User: My target is a ferric uptake regulator, a Fur family transcriptional regulator from Actinomycetota, and my binder is a nanobody.

Target sequence: MQRMTRQRIAVTSLMESLDDFRSAQQLHDDLKERGDAVGLATVYRTLQSLADSGIVDVLRIEDENVYRMCKRTGHHHHLVCRNCGTTEELAGLEVEDWAKKIAREHGFVEVDHTLELFGLCANCAAE

Starting nanobody: QVQLVESGGGLVQAGGSLRLSCTASGRTSGIAPYAWFRQAPGKEREFLATVAWNGGGTYYMDSVKGRFTISRDKGKNTVYLQMDSLKPEDTAVYYCTAEKGFLNRKEYWGQGTQVTVSS

Modelled complex:
Amino acid sequence: MQRMTRQRIAVTSLMESLDDFRSAQQLHDDLKERGDAVGLATVYRTLQSLADSGIVDVLRIEDENVYRMCKRTGHHHHLVCRNCGTTEELAGLEVEDWAKKIAREHGFVEVDHTLELFGLCANCAAE
Amino acid sequence: QVQLVESGGGLVQAGGSLRLSCTASGRTSGIAPYAWFRQAPGKEREFLATVAWNGGGTYYMDSVKGRFTISRDKGKNTVYLQMDSLKPEDTAVYYCTAEKGFLNRKEYWGQGTQVTVSS
């Protein structure tokens, strides 16, 4: 069992106060602004650890990883506005059933998948 | 593009309470999170609290935890800071902040509102 460090607590507490995905640099900037002296390298390592533990979600966009606290257990997917970062949680997707069927048909086990959708939200599209 | 206007500051005796408000106007779509900072004379700006706009999750610095409460009213584009059990050391200019954007986020600041706590 790994013990939570002060640095891990600082990062998770910050992220619990956020609605959207953020890069490690953005999270580091936020921590600095709050007076937390957590270095950028430590932020990266902490985020990777949290992602490996399933505590945060990770997305890849424009050659950057962005992170957010997981809001759901199990498989979940995101619909993200490319302009403002507004994110909707997606569940119950028919594609999940399709993926399970295809994996079974080919005899694969321990199958995993990723699916994320990117677009413009209604507010950004109307601008 | 976005303007933040604080109100509710003033003079209050130690042990008293004040409620600060911060109203956002302009192109406020996607503006979050909101936060409060303060700056006492001769000191650096100090982060106090933040609230997630949609999820409502909050975070407080230890110096104000239990005494200050941040909240929001999404219908009015307004964030509040309820300050209870005020002490003379809480005397400062209080600033509301918010962020907008995604990968290139821009930070907006209000003009500040003065809070003076007399002993």
């Amino acid at each position: 069992m790994q013990r939570m460090t002060r640095q891990r607590i600082a990062v998770t507490s910050l992220m619990e106060s956020l609605d959207d995905f953020r890069s490690a640099q953005q999270l580091h900037d936020d921590l600095k602004e709050r007076g937390d002296a957590v270095g950028l390298a430590t932020v990266y390592r902490t985020l990777q650890s949290l992602a490996d533990s399933g505590i945060v979600d990770v997305l890849r966009i424009e050659d950057e990883n962005v992170y957010r606290m997981c809001k759901r257990t199990g498989h979940h997917h995101h619909l993200v506005c490319r302009n403002c970062g507004t994110t909707e949680e997606l569940a119950g997707l028919e594609v999940e059933d399709w993926a399970k069927k295809i994996a079974r048909e080919h005899g694969f086990v321990e199958v995993d998948h990723t699916l994320e959708l990117f677009g413009l939200c209604a507010n950004c599209a109307a601008e | 593009q976005v303007q933040l206007v604080e109100s509710g500051g003033g003079l209050v005796q130690a042990g008293g309470s004040l409620r600060l408000s911060c109203t956002a106007s302009g192109r406020t779509s996607g503006i979050a999170p909101y936060a409060w900072f303060r700056q006492a004379p001769g000191k650096e700006r100090e982060f106090l609290a933040t609230v997630a706009w949609n999820g409502g999750g909050t975070y407080y610095m230890d110096s104000v935890k239990g005494r200050f409460t941040i909240s929001r009213d999404k219908g009015k584009n307004t964030v509040y800071l309820q300050m209870d059990s005020l002490k003379p050391e809480d005397t400062a200019v209080y600033y509301c902040t918010a962020e907008k954007g995604f990968l290139n986020r821009k930070e907006y600041w209000g003009q500040g509102t003065q809070v003076t706590v007399s002993s």

What is the site like?

Model: It combines acidic target residues, including Asp19, Asp30, Glu33 and Glu127, with arginines and hydrophobic residues such as Leu18, Phe21 and Ile61. Numbering is sequential along each chain, without an antibody scheme. All structures and binding effects here are computed, not measured. Each trial edits the best design so far, called the template.

User: Tell me whether Glu107Asp in CDR3 makes binding better or worse than the template's.

Model: Far worse, by prediction. Binder Glu107 sits near the like-charged target Glu33. Aspartate keeps that charge on a shorter side chain, but the variant cannot be placed reliably, so contacts cannot explain the drop.

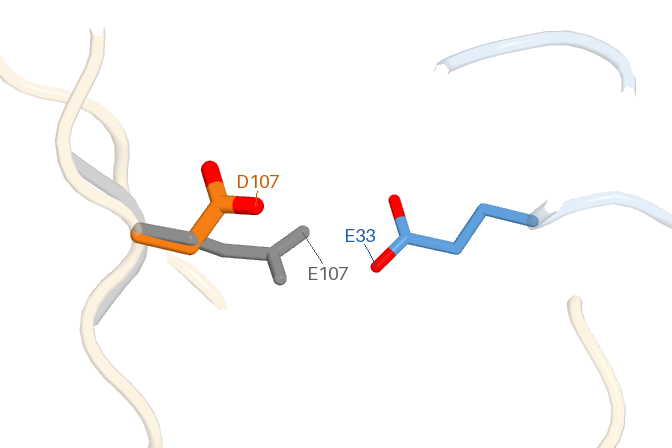
Glu107Asp is overlaid on the template's pose near target Glu33, with the old side chain gray, the new one orange and target residues blue. These views use one predicted model apiece and draw its polar contacts as dashes; the discussion ignores those that don't recur across predictions.

User: Can I order Glu107Arg without worrying about losing binding?

Model: Yes, predicted binding improves greatly, and this becomes the template. Arginine forms a salt bridge with target Glu33, probably turning repulsion into attraction. Binder Met61 also gains contact with target Arg34.

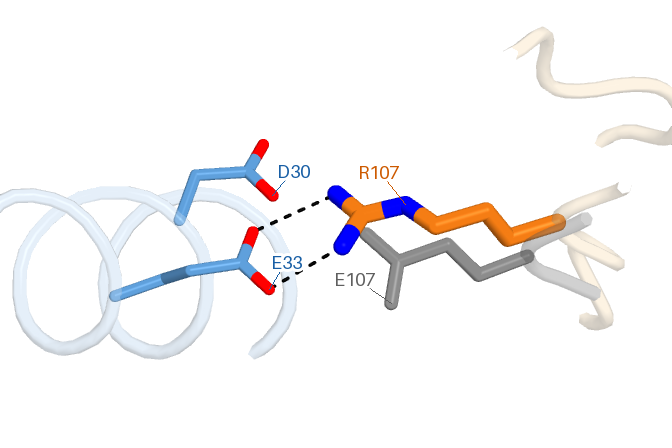
Glu107Arg is shown with target Asp30 and Glu33.

User: Is Ala52Ile with Asn54Phe, both in CDR2, likely to strengthen binding?

Model: No, the pair is predicted to weaken it. Binder residue 52 loses its backbone hydrogen bond with target Ser17, and residues 53 to 55 lose theirs to target Asp19. The phenylalanine reaches target Thr86 and Asn123, apparently without compensating. Neither edit can be blamed alone.

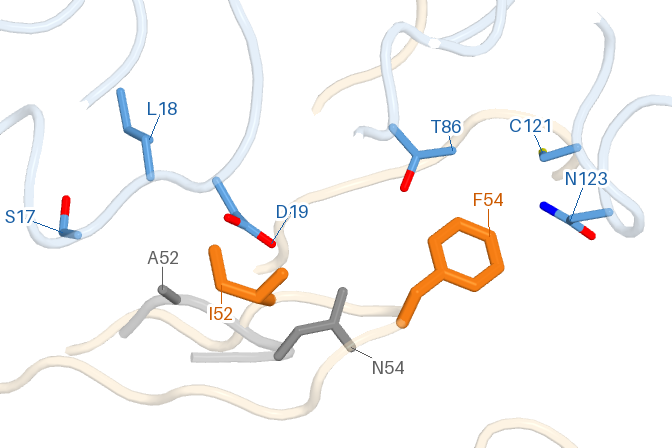
Ala52Ile and Asn54Phe are shown with target Ser17, Leu18, Asp19, Thr86 and Asn123.

User: Does Gly55Asn leave binding better or worse?

Model: Neither; computed binding looks about equal, so the template stays. Asparagine keeps this CDR2 position's backbone hydrogen bond to target Asp19 and adds bonds to Asp19 and the target's Leu18 backbone. Such bonds may merely replace bonds to water.

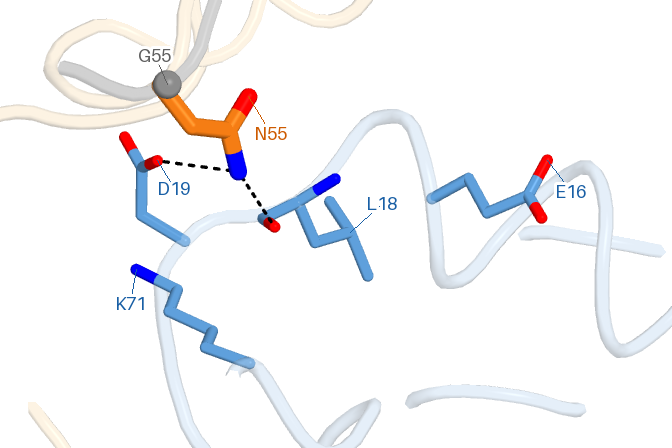
Gly55Asn is shown with target Glu16, Leu18 and Asp19.

User: Can I order Tyr59Lys without risking binding?

Model: No, binding is expected to drop. The CDR2 tyrosine lies against target Ser13 and Arg34, whereas lysine meets target Glu16 and Ser17, and binder Trp53 and Asn54 lose their backbone bonds to target Asp19. An aromatic ring plausibly suits the arginine better than another positive charge does.

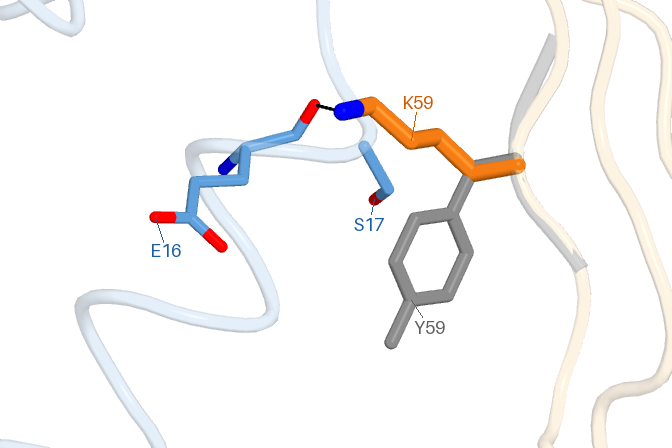
Tyr59Lys is shown near target Glu16 and Ser17, with the old binder overlaid on the new pose.

User: Is Arg107His likely to strengthen binding?

Model: No, modelled binding weakens. Histidine only grazes target Glu33, and binder Met61 leaves target Arg34. Shorter and mostly uncharged, histidine seems unable to replace arginine's salt bridge.

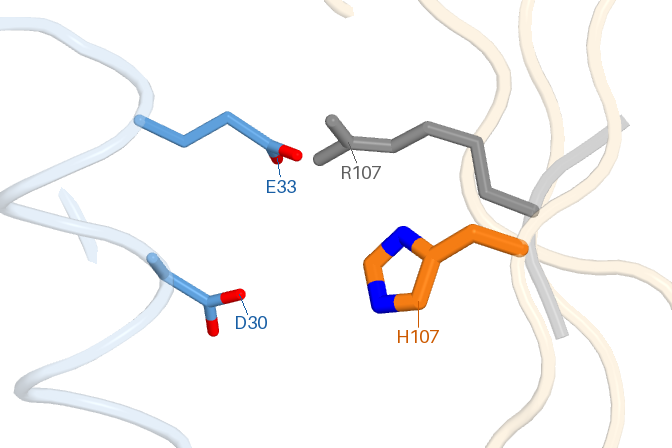
Arg107His is shown with target Asp30 and Glu33.

User: Tell me whether Pro33Leu in CDR1 makes binding better or worse.

Model: Better, by prediction, and the edit joins the template. Both residues rest against target Leu18, but the longer leucine may fit that hydrophobic neighbor more closely. Binder Phe47, in the framework, also gains contact with target Glu33.

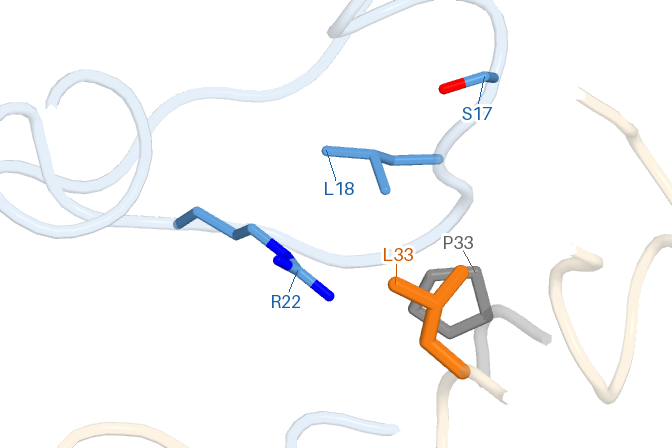
Pro33Leu is shown with target Ser17, Leu18 and Arg22.

User: Can I order Thr50Ile without losing binding?

Model: No, predicted binding falls sharply. The CDR2 threonine only brushes target Arg34, and isoleucine finds no consistent partner. Binder Leu33 loses target Leu18 and binder Phe47 loses target Glu33, so the extra bulk may act indirectly by disturbing neighbors.

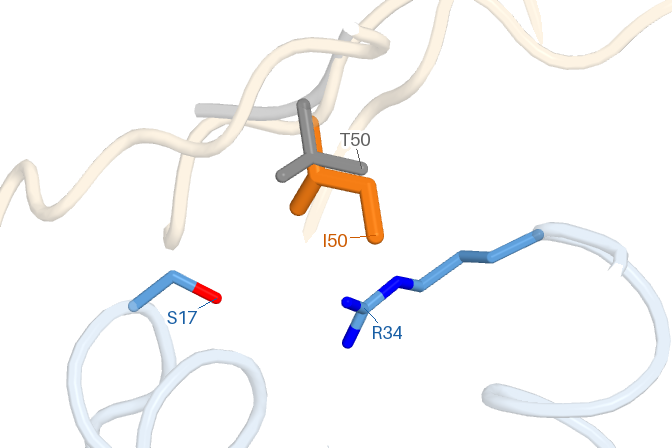
Thr50Ile is shown with target Ser17 and Arg34.

User: Is Ser29Thr with Gly30Arg, both in CDR1, likely to strengthen binding?

Model: No, computed binding is much weaker. Threonine keeps a hydrogen bond to target Glu127 but loses serine's packing there and on target Asn123. Arginine, where glycine made little contact, meets target Cys84 and Cys124 and forms a salt bridge with Glu127. Meanwhile binder Leu33 comes off target Leu18. The losses may outweigh the new bridge, though each edit's share is unknown.

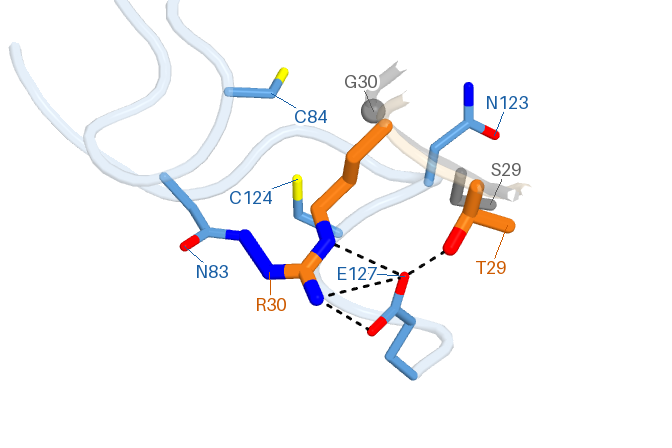
Ser29Thr and Gly30Arg are shown with target Cys84, Asn123, Cys124 and Glu127.

User: Does Leu33Val leave binding better or worse?

Model: Worse, as modelled. Valine hardly reaches target Leu18, which leucine sits against. Since leucine also beats proline here, reach probably matters as well as hydrophobicity.

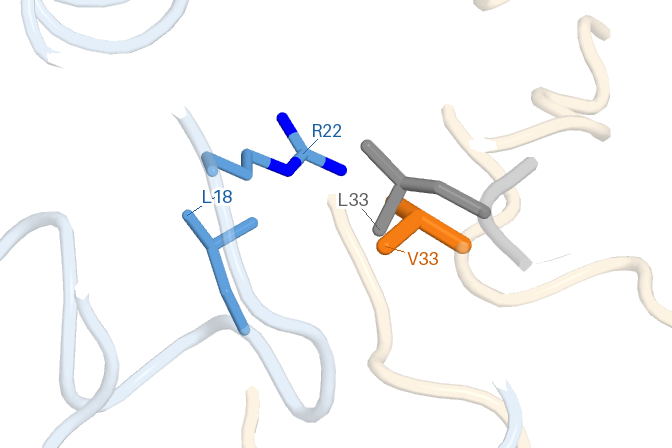
Leu33Val is shown with target Leu18 and Arg22.

User: Can I order Phe102Gln in CDR3 without worrying about binding?

Model: No, a large loss is predicted. Phenylalanine nestles among target Phe21, Ile61, Val80, Cys84 and Gly85, with a backbone hydrogen bond to target Gln26. Glutamine trades all that for contact with target Val66, suggesting that a polar amide suits this largely hydrophobic patch poorly.

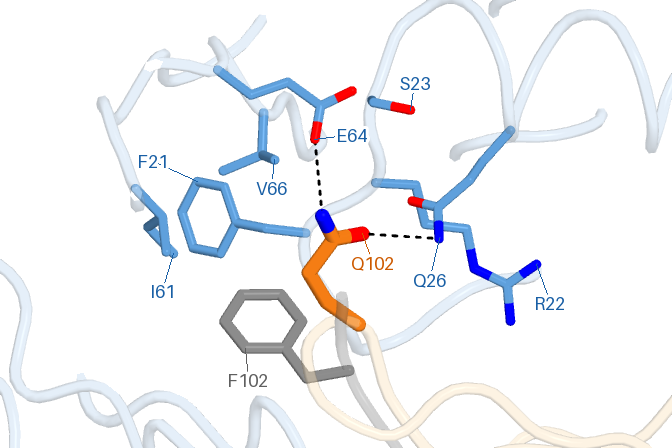
Phe102Gln is shown with target Phe21, Gln26, Ile61 and Val66.

User: Is Gly57Ala with Phe102Leu likely to strengthen binding?

Model: Yes, predicted binding improves, and both edits enter the template. In CDR2, alanine settles against target Ser17, which glycine only skimmed. Leucine keeps target Phe21, Gly85 and the Gln26 bond, and exchanges the ring's other contacts for target Arg82 and a backbone hydrogen bond with target Asn83. Binder Leu103 also bonds to Gln26 and meets target Glu64. Either edit, or both, could be responsible.

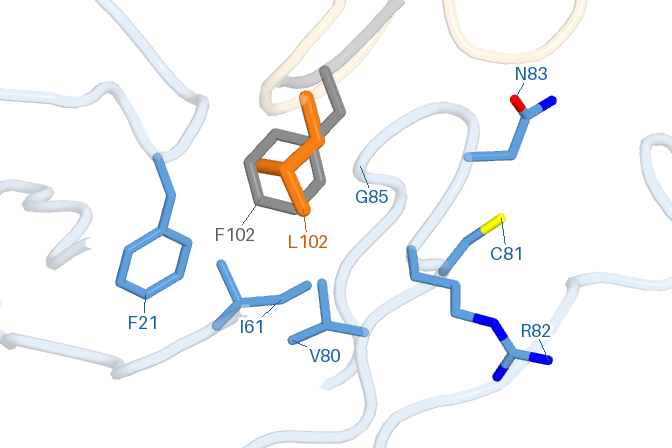
Phe102Leu is shown with target Phe21, Arg82, Asn83 and Gly85.

User: Tell me whether Gly30Tyr makes binding better or worse.

Model: Far worse, by computation. Tyrosine lies against target Cys84, Cys124 and Glu127, where glycine contributed little. However, binder Arg27 loses target Glu127 and binder Leu102 loses target Phe21, so fitting the ring may shift the nanobody off more useful contacts.

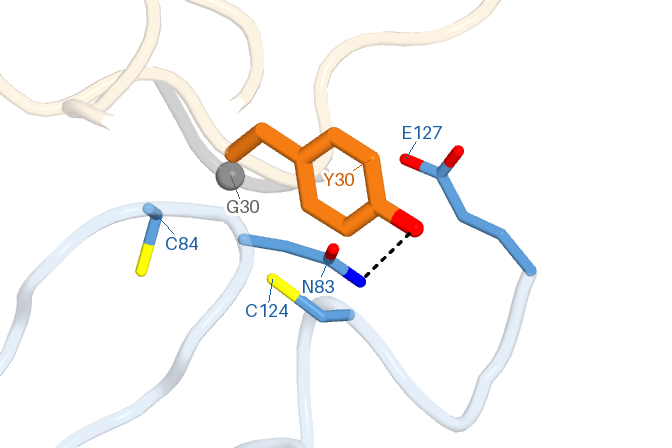
Gly30Tyr is shown near target Cys84, Cys124 and Glu127, with the old binder overlaid on the new pose.

User: Can I order Trp53Lys with Leu103Asn without losing binding?

Model: No, expected binding drops steeply. In CDR2, tryptophan grazes target Asp19 and lysine makes no lasting contact. In CDR3, asparagine bonds to the backbone of target Arg82 but gives up leucine's packing against target Ile61, Glu62 and Glu64 and its bond to Gln26. That loss is a plausible cause, but the trial does not separate the edits.

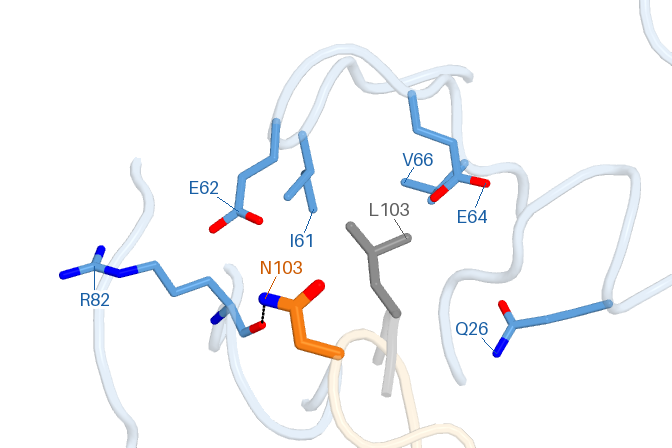
Leu103Asn is shown with target Gln26, Ile61, Glu62, Glu64 and Arg82.

User: Is Arg107Gly likely to strengthen binding?

Model: No, it is predicted to weaken it greatly. The salt bridge to target Glu33 disappears, as do backbone bonds from binder Leu102 and Leu103 to target Asn83 and Gln26. Besides removing the charge, glycine may loosen CDR3.

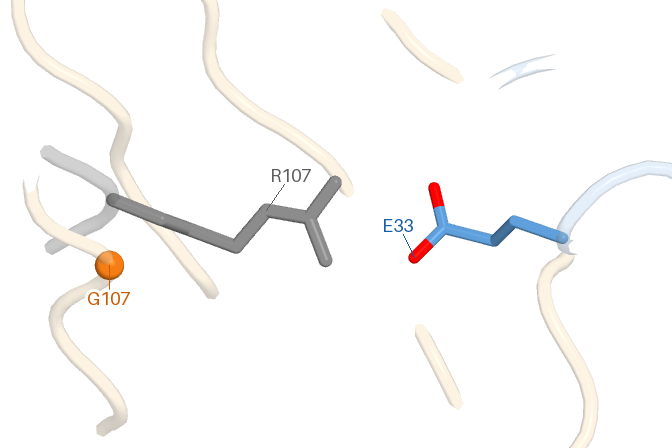
Arg107Gly is shown with target Glu33.

User: Does Gly56Arg in CDR2 leave binding better or worse?

Model: Much worse, as modelled. Arginine forms a salt bridge with target Asp19, which glycine scarcely touched, but binder Ala52 loses that same residue and binder Phe47 loses target Glu33. The contacts do not fully explain so large a drop; the loop may need glycine's flexibility.

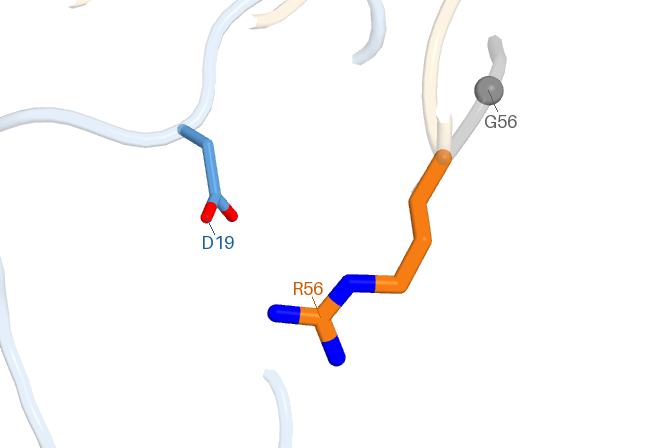
Gly56Arg is shown with target Asp19.

User: Which design is best overall?

Model: The one carrying Pro33Leu, Gly57Ala, Phe102Leu and Glu107Arg. It is predicted to bind far better than the starting nanobody, with a confidently modelled interface.

Final nanobody: QVQLVESGGGLVQAGGSLRLSCTASGRTSGIALYAWFRQAPGKEREFLATVAWNGGATYYMDSVKGRFTISRDKGKNTVYLQMDSLKPEDTAVYYCTAEKGLLNRKRYWGQGTQVTVSS

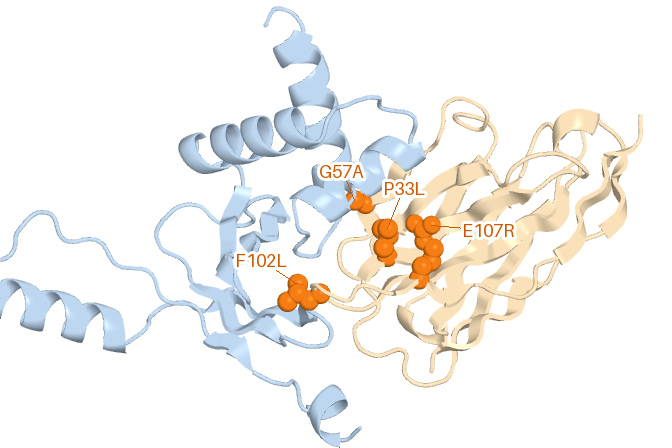
The final complex has the target in pale blue and the binder in pale orange, with side chains that differ from the start as orange spheres.

User: What does this target want from a binder?

Model: The predictions favor a long, positive side chain at binder position 107, facing target Glu33, and a hydrophobic one at 33 long enough to lie against target Leu18. They favor hydrophobic residues at binder 102 and 103, against the target patch around Phe21 and Ile61, although leucine's advantage at 102 is seen only alongside binder Ala57. In CDR2, they support keeping Tyr59 near target Arg34 and the backbone bonded to target Asp19.

They disfavor acidic or short residues at binder 107, glutamine at 102, isoleucine at 50, and bulky replacements for binder Gly30 and Gly56. A new salt bridge or hydrogen bond does not guarantee better predicted binding, so each edit is best judged by what the whole interface keeps as well as what it gains.